Annotated walk-through: a three-helix minibinder against a diaminobutyric acid acetyltransferase

The target is L-2,4-diaminobutyric acid acetyltransferase from Planctomycetaceae. Structures and outcomes here are all computed, not measured: the effect of each sequence change is inferred from how a structure prediction model judges the interface.

Target sequence: MNESDNQKLTLRQPTTMDAGWMWRLVRETGVLDSNSCYLYLLLCRDFSESCIVAEDGSRIVGFISGYRPPETPNTLFIWQVGVSQSARRRGIALRMLISLVDRCRQQQGLEYVEATVTADNQASRRLFEKYANANRLDINEETGFVESEFVFGGHDAEPRLRIGPLNTTELRISELAP

Starting binder sequence (65 residues): SFLAAAAALLESDTPDGKRRFARLLREAKRALRRASRNRDEGEFRKAQSLIIALLSLYKRYLQRR

Computed backbone of the complex, before any changes:
Amino acid sequence: MNESDNQKLTLRQPTTMDAGWMWRLVRETGVLDSNSCYLYLLLCRDFSESCIVAEDGSRIVGFISGYRPPETPNTLFIWQVGVSQSARRRGIALRMLISLVDRCRQQQGLEYVEATVTADNQASRRLFEKYANANRLDINEETGFVESEFVFGGHDAEPRLRIGPLNTTELRISELAP
Amino acid sequence: SFLAAAAALLESDTPDGKRRFARLLREAKRALRRASRNRDEGEFRKAQSLIIALLSLYKRYLQRR
């Protein structure tokens, strides 16, 4: 199934009508092992401004979900990234991330993109590294100490990637000598 | 209860309360991923239910701003 004409993708904010498609995408790929459609309904209803879907024709072929953390509303935290297996190798994840970040910046100031990473999730790490490199942004990994209220004490460090500050967007324009 | 404590973190409207709430969300996501990798359906459902509850609390907090 050659997707050579993928330039006709629509990248847009989700609505609740997309939740079922997002849920099915996760179950079909096995990459994002979520069993609750209600989670996707909640995301599309209540956090749609920090989410994006990729639509190819009438099918949802990708999505990114995220939110702005309460302490740092100038940060977009990336929750999940999913791309249909039939739509892979078309750069859809990167295109979605670029479009989502651009939209979020226009709606409200945004200076950082963050995601939690694990050592064995190289696809997500590569996506964020590609994004940072393409936009000439700093990317740092933090291994933080955590004060946990979730379980008994002694929680592990919570490593995360932090990309930014995004306020250097004019670097791509400044590479153009008039 | 745990959720009442989580709500209090947001309702405090302090940098520390917000930071601690944000950590609860990240820990819940991490627990979800661990349960998925271990194919532990019980822990997966617990983590997902917690995520939904925390996001619902956060949406309510945002609506008051």
């Amino acid at each position: 199934m050659n997707e050579s004409d993928n330039q006709k993708l629509t990248l847009r904010q989700p609505t609740t009508m997309d939740a079922g498609w997002m849920w099915r995408l996760v179950r079909e790929t096995g990459v994002l092992d979520s069993n609750s459609c209600y989670l996707y309904l909640l995301l599309c209803r209540d956090f749609s401004e920090s989410c994006i879907v990729a639509e190819d024709g009438s099918r949802i072929v990708g999505f990114i979900s995220g939110y702005r953390p309460p302490e740092t509303p100038n940060t977009l935290f990336i929750w999940q990234v999913g791309v249909s297996q039939s739509a892979r190798r078309r750069g859809i994840a990167l295109r979605m991330l670029i479009s989502l970040v651009d939209r979020c910046r226009q709606q409200q100031g945004l200076e950082y993109v963050e995601a939690t990473v694990t050592a064995d999730n190289q696809a997500s790490r590569r996506l964020f590294e590609k994004y940072a490199n393409a936009n000439r942004l700093d990317i740092n990994e933090e291994t933080g100490f955590v004060e946990s209220e979730f379980v008994f004490g002694g929680h592990d460090a919570e490593p995360r990637l932090r990309i930014g500050p995004l306020n250097t967007t004019e670097l791509r324009i400044s590479e153009l000598a008039p | 209860s745990f959720l009442a404590a989580a709500a209090a973190l947001l309702e405090s409207d302090t940098p520390d309360g917000k930071r601690r709430f944000a950590r609860l969300l990240r820990e819940a996501k991490r627990a979800l991923r661990r349960a998925s990798r271990n194919r532990d359906e019980g822990e997966f459902r617990k983590a997902q239910s917690l995520i939904i509850a925390l996001l619902s609390l956060y949406k309510r907090y945002l609506q008051r701003r």

1. Trial 1 brings three swaps to the starting sequence, which serves as the first working design: L9H, E27F and R30F. Leu9, on helix 1, has no steady contact with the target. Glu27 and Arg30 both sit on helix 2. Glu27 hydrogen-bonds to the target's Ser148 and also touches Phe150, while Arg30 forms a salt bridge with the target's Asp156. In the event of L9H, E27F and R30F together, affinity for the target will probably increase. All three are carried forward. Phe27 now lies against Glu147, Glu149 and Phe150, Phe30 against Asp156 and Glu158, and His9 still touches nothing steadily. The added aromatic surface on helix 2 may be what helps, but the trial cannot say which swap matters.

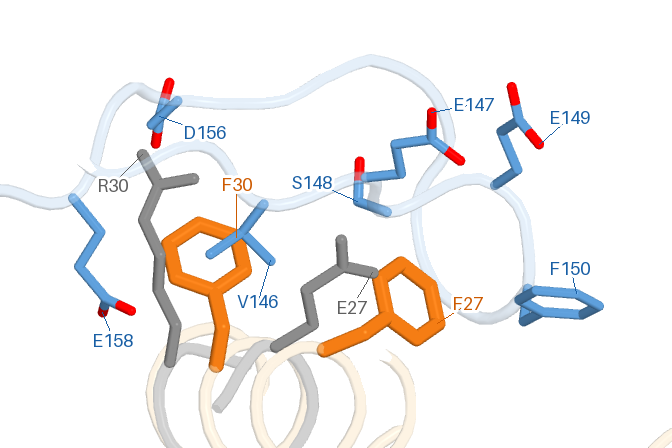
Close-up of E27F and R30F beside target residues Ser148, Phe150, Asp156 and Glu158, with the old side chains gray, the new ones orange and the target's residues blue. Each close-up shows one of several predicted models, with close polar atoms joined by dashes; the text counts only contacts that most of the models share.

2. Trial 2 combines K18N, R39Y and K59R. Lys18, on helix 2, rests on the target's Pro70 and Glu71. Arg39, in the loop after that helix, only grazes Gly30 of the target, and Lys59, on helix 3, lies against Asp46. On this prediction, the three swaps together would make binding weaker, so the working design stays as it was. The new contacts look respectable: Asn18 hydrogen-bonds to the backbone of Pro70, Tyr39 reaches Leu32, and Arg59 forms a salt bridge with Asp46. They do not explain the result, and the trial does not show which swap is costly.

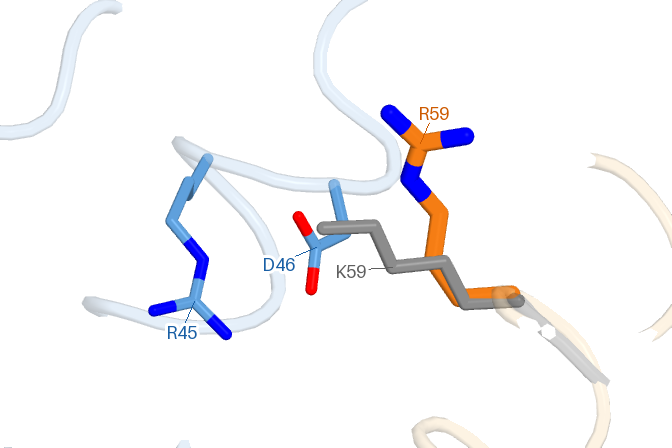
Close-up of K59R beside target residues Arg45 and Asp46.

3. Trial 3 is a single swap, I52S. Ile52 sits on helix 3 and touches three target residues, Tyr38, Leu39 and Leu42. It is binding to the target that is assessed, and the I52S variant is predicted to bind less strongly than the working design, which keeps its isoleucine. Ser52 touches only Tyr38. A small polar side chain probably covers too little of this greasy patch. Some contacts made by helix 2 with Phe77 and Trp79 appear in the model, but they do not seem to make up the difference.

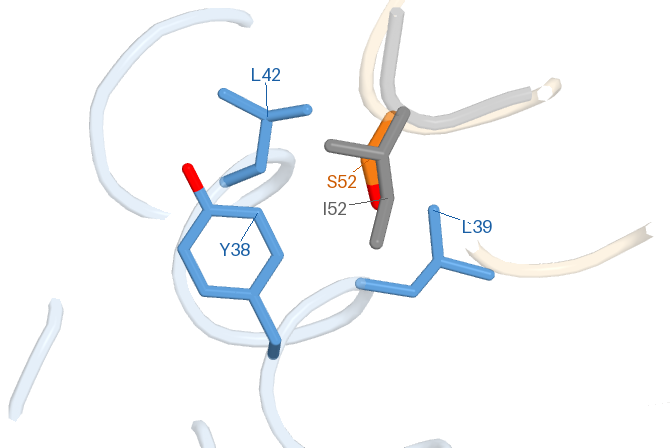
Close-up of I52S beside target residues Tyr38, Leu39 and Leu42.

4. Trial 4 is F30R, which restores the starting residue at position 30 while leaving His9 and Phe27 in place. Phe30, on helix 2, lies against the target's Asp156 and Glu158. In the event of F30R, affinity for the target will probably decrease, and Phe30 stays. Arg30 recovers its salt bridge with Asp156, while Phe27 loses its contact with the target's Phe150. Here, it seems, aromatic bulk is worth more than the charge pair. Because only position 30 changes, the trial also suggests that R30F contributes to the gain in trial 1.

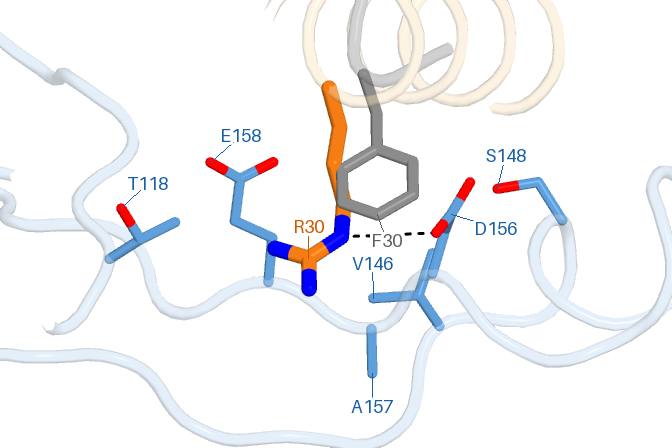
Close-up of F30R beside target residues Thr118, Ser148, Asp156 and Glu158.

5. Trial 5 is R19K. Arg19, on helix 2, lies against the target's Glu71. On this prediction, R19K would make binding no different, and the working design keeps its arginine. Lys19 touches the same glutamate. Both side chains are long and positively charged, so either probably suits a negatively charged neighbor.

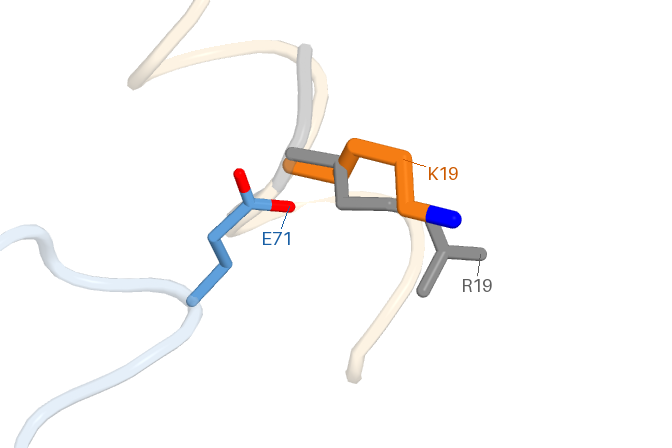
Close-up of R19K beside target residue Glu71.

6. Trial 6 returns to position 30 with F30E, replacing the phenylalanine that rests on the target's Asp156 and Glu158. The F30E variant is predicted to bind less strongly than the working design, so Phe30 remains. Glu30 gains a hydrogen bond to the target's Thr116, but it also sits close to Glu158, and the binder's Arg33 loses its salt bridge with that same residue. Placing a negative charge beside another is the likely cost.

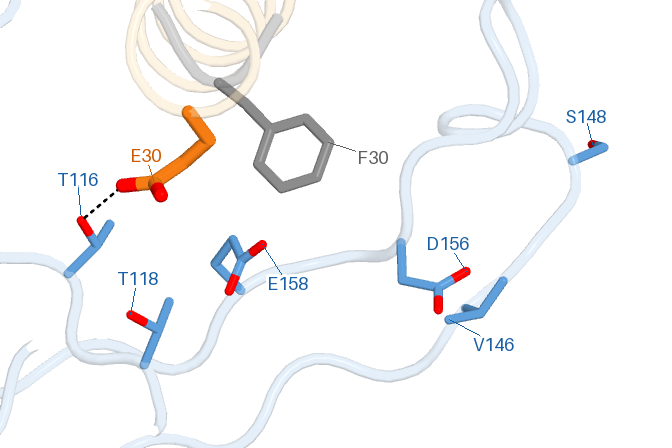
Close-up of F30E beside target residues Thr116, Ser148, Asp156 and Glu158.

7. Trial 7 is K18G, on helix 2, where Lys18 lies against the target's Pro70 and Glu71. In the event of K18G, affinity for the target will probably decrease, and Lys18 stays in the working design. Gly18 comes only marginally near the same two residues. The simplest reading is that glycine has no side chain with which to cover the proline or to offer the glutamate a positive charge.

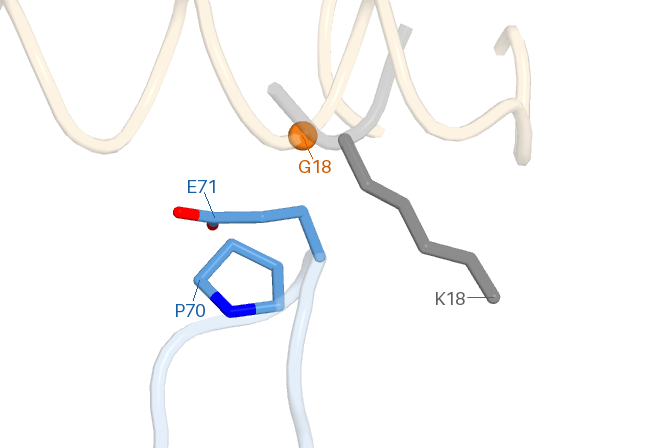
Close-up of K18G beside target residues Pro70 and Glu71.

8. Trial 8 pairs L10Y with R45T. Leu10, on helix 1, rests on the target's Pro70, and Arg45, on helix 3, comes only loosely near the target's Asn35. On this prediction, L10Y and R45T together would make binding much weaker, and neither is kept. The model no longer places the binder with any confidence, so there are no new contacts to interpret. Tyrosine is larger than leucine and may not fit beside Pro70, but the loss cannot be assigned to either swap.

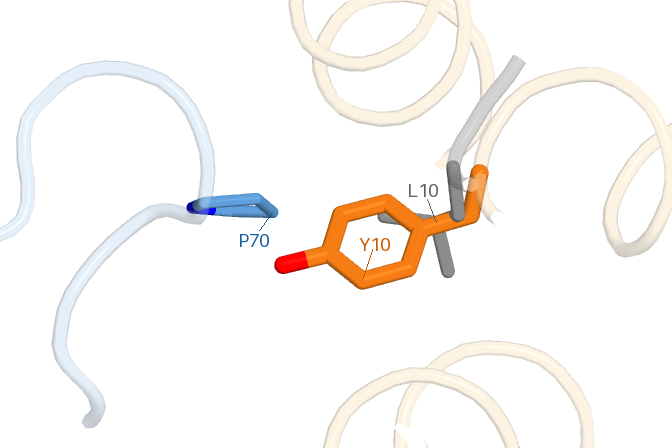
Close-up of L10Y beside target residue Pro70.

9. Trial 9 pairs R34G with K59M. Arg34, on helix 2, sits at the fringe of the interface near the target's Phe152 and Gly153, while Lys59, on helix 3, lies against Asp46. The double variant is predicted to bind far less strongly than the working design, which is unchanged. Once more the binder has no trustworthy placement. Both swaps remove a positive charge, and methionine cannot pair with Asp46 as lysine can; still, the two effects are not separated.

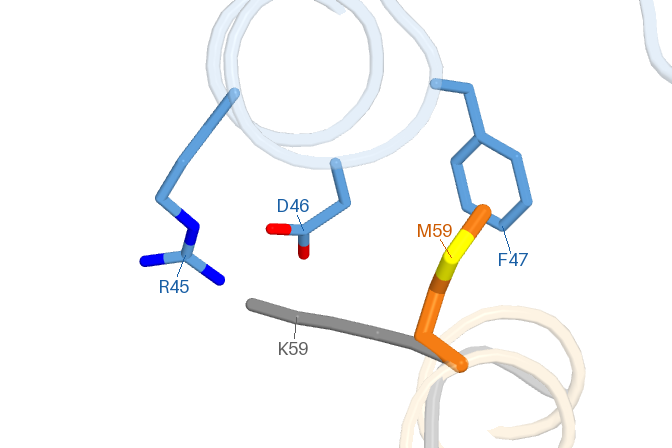
Close-up of K59M beside target residues Arg45, Asp46 and Phe47, with the variant laid onto the earlier design's pose.

10. Trial 10 is F27T. Phe27, on helix 2, touches the target's Glu147, Glu149 and Phe150. In the event of F27T, affinity for the target will probably stay put, and the working design keeps Phe27. Thr27 holds on to Phe150 alone. Elsewhere on helix 2, Ala22 now meets Pro70, and Arg26 meets Phe77, which may offset the smaller side chain. An aromatic residue does not appear essential at this position.

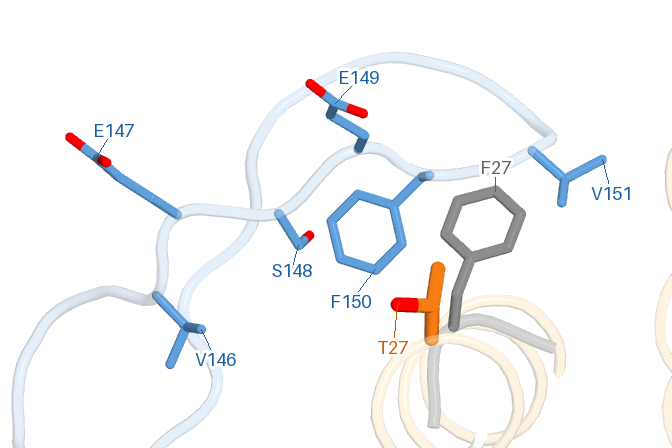
Close-up of F27T beside target residues Glu147, Ser148, Glu149 and Phe150.

11. Trial 11 is R26E. Arg26, on helix 2, sits close to the target's Arg160, so two positive charges face each other. On this prediction, R26E would make binding stronger, and Glu26 is carried forward. It forms a salt bridge with Arg160 and a hydrogen bond to the target's Tyr67, while the binder's Arg19 gains a salt bridge with Glu71. Turning a repulsion into an attraction is the likely reason.

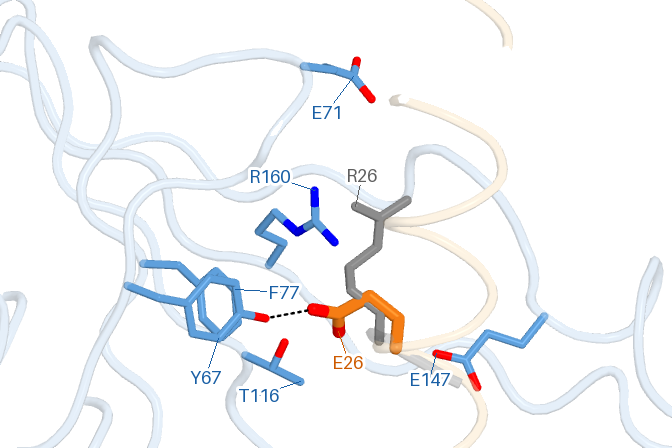
Close-up of R26E beside target residues Tyr67, Phe77, Thr116 and Arg160.

12. Trial 12 is L24V, on helix 2, where Leu24 makes no steady contact with the target. The L24V variant is predicted to bind about as strongly as the working design, which keeps its leucine. Val24 just brushes the target's Phe150. The two side chains are both greasy and close in size, so a small effect is unsurprising at a position that touches so little.

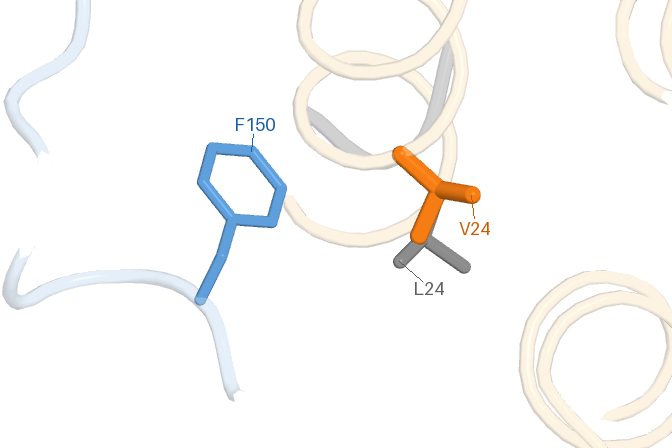
Close-up of L24V beside target residue Phe150.

13. Trial 13 combines K18E and F27T, both on helix 2. Lys18 lies against the target's Pro70 and Glu71; Phe27, in the current model, rests on Val151. In the event of both swaps, affinity for the target will probably fall sharply, and neither is adopted. The model gives no reliable placement for the binder. F27T alone made little difference in trial 10, so suspicion falls on K18E, which would set a negative charge near Glu71. That remains an inference, since K18E is not tried alone.

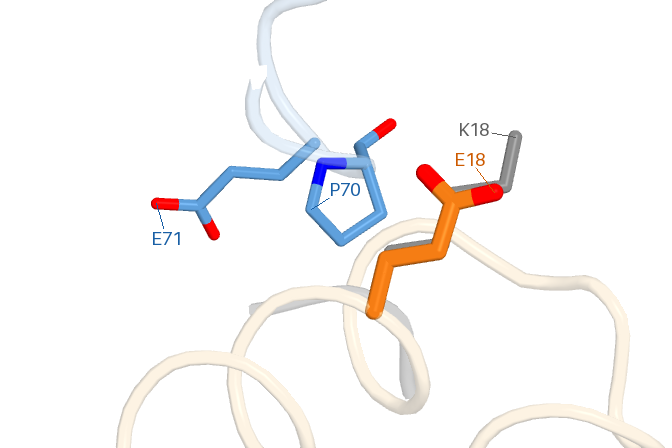
Close-up of K18E beside target residues Pro70 and Glu71.

14. Trial 14 is Q48E. Gln48, on helix 3, hydrogen-bonds to the target's Ser34 and touches Ser36. On this prediction, Q48E would make binding stronger, and Glu48 joins the working design. Its side chain hydrogen-bonds to the backbone of the target's Ser36 and also touches Asn35, while the binder's Phe44 now reaches Asn35 too. One polar contact has largely been traded for another, so the contacts only partly account for the gain.

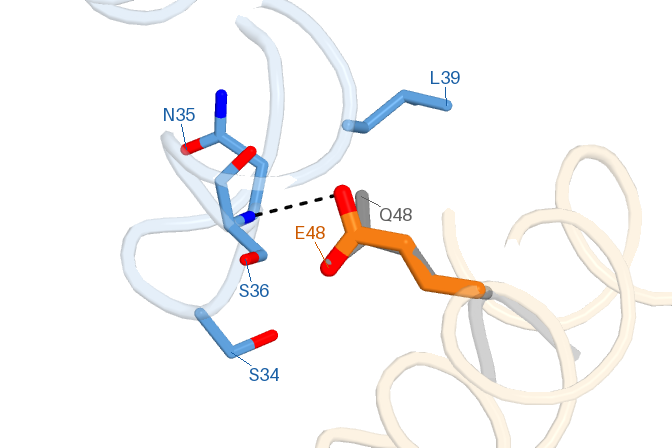
Close-up of Q48E beside target residues Ser34, Asn35, Ser36 and Leu39.

15. Trial 15 pairs S36D with L55Q. The binder's Ser36, near the end of helix 2, hardly reaches the target's Leu32. Leu55, on helix 3, lies against the target's Leu42 and Phe47. The double variant is predicted to bind far less strongly than the working design, which keeps both original residues. No dependable pose remains to examine. Putting a polar glutamine against a greasy surface is a plausible cause, though S36D may share the blame.

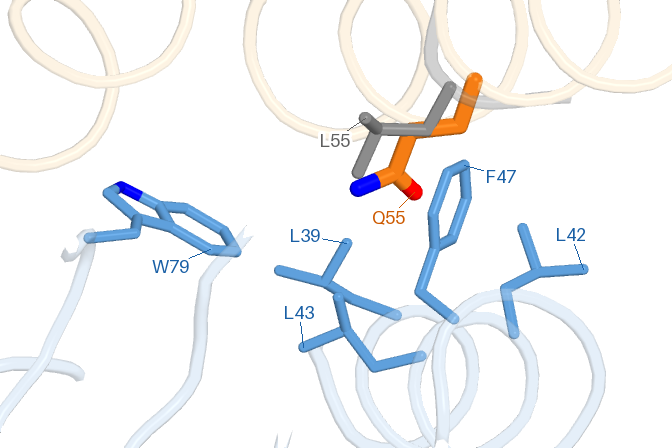
Close-up of L55Q beside target residues Leu39, Leu42, Phe47 and Trp79.

16. Trial 16 pairs K18R with K29R, both on helix 2. Lys18 rests on the target's Pro70 and Glu71, and Lys29 hydrogen-bonds to Tyr67 and lies against Trp79. In the event of K18R and K29R together, affinity for the target will probably increase, and both are carried forward. Arg18 touches Pro70. Arg29 keeps the hydrogen bond to Tyr67 and now touches Tyr67, Phe77 and Trp79. Arginine keeps the positive charge and is larger than lysine, which may suit this aromatic cluster, but the two swaps are not tested apart.

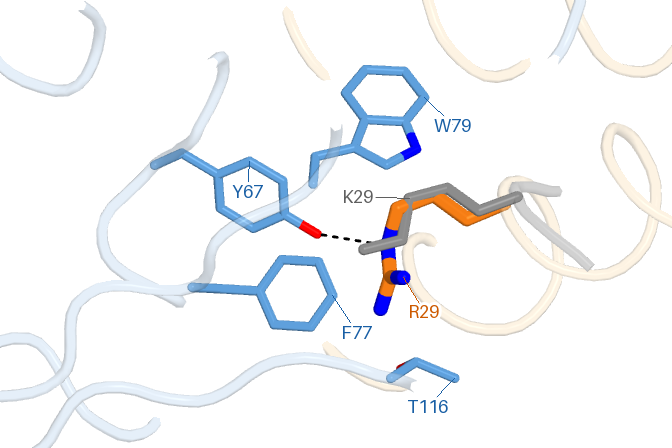
Close-up of K29R beside target residues Tyr67, Phe77, Trp79 and Thr116.

17. Trial 17 combines E26R, R33Q and Y58R. On helix 2, Glu26 and Arg33 form salt bridges with the target's Arg160 and Glu158, respectively. Tyr58, on helix 3, touches Phe47 and Pro70 and hydrogen-bonds to the backbone of Arg68. On this prediction, the three swaps together would make binding much weaker, and the working design stands. The binder's placement is again uncertain. E26R would bring back the like charges of trial 11, and R33Q would give up a charge pair, but the trial does not divide the loss among the three.

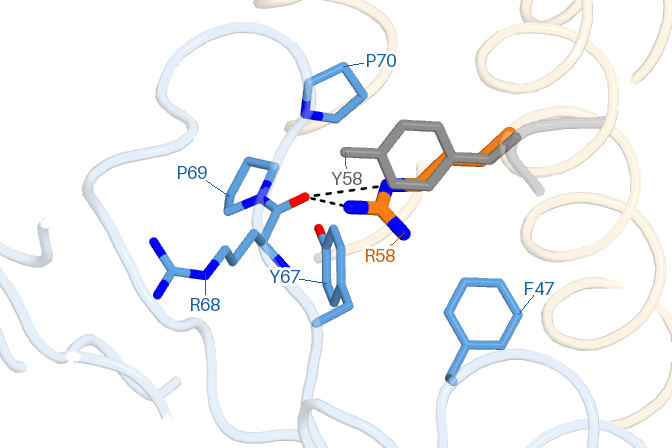
Close-up of Y58R beside target residues Phe47, Arg68, Pro69 and Pro70.

The best design overall is therefore the one that emerges from trial 16. It carries L9H, K18R, R26E, E27F, K29R, R30F and Q48E, and its predicted binding is far stronger than that of the starting sequence.

Final binder sequence: SFLAAAAAHLESDTPDGRRRFARLLEFARFALRRASRNRDEGEFRKAESLIIALLSLYKRYLQRR

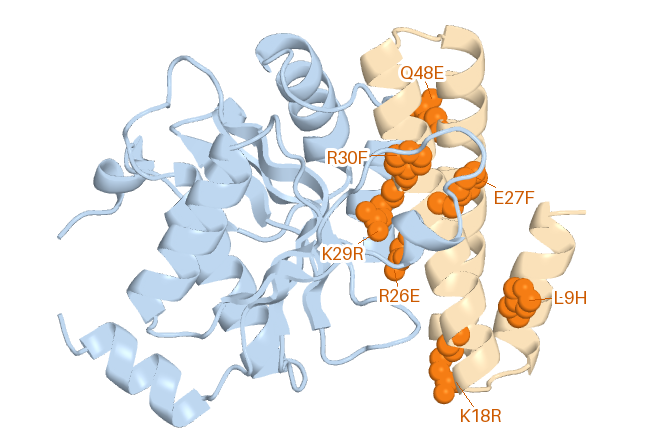
The whole final complex, with the target pale blue, the binder pale orange and the side chains that differ from the start shown as orange spheres.

What this target wants from a binder, as far as the predictions go, is a helix 2 with well-placed charges and one key aromatic, beside a helix 3 that is greasy at its center.

On helix 2, position 18 favors a long, positive side chain near Pro70 and Glu71: glycine is predicted to weaken binding, and asparagine and glutamate appear only in combinations that lose. Position 19 accepts either arginine or lysine opposite Glu71. Position 26 favors a negative residue to meet Arg160. Position 30 favors phenylalanine over both arginine and glutamate, even though acidic residues lie nearby. Position 27 is more forgiving, since threonine does about as well as phenylalanine, and position 24 accepts valine or leucine. Arginine at position 29 suits the cluster of Tyr67, Phe77 and Trp79, although its benefit is not separated from that of Arg18.

On helix 3, position 52 calls for a greasy side chain against Tyr38, Leu39 and Leu42. Leu55 probably plays a similar part against Leu42 and Phe47, and Tyr58 and Lys59 look worth keeping, but these three are tested only alongside other swaps. Glutamate at position 48 is favored beside Ser36.

The predictions advise against like charges facing each other, as at Arg160 and Glu158, and against small or polar residues on the greasy patch. They also caution that a new salt bridge or hydrogen bond does not guarantee a gain: Arg30 and Glu30 each make one, and each is predicted to bind less strongly than phenylalanine.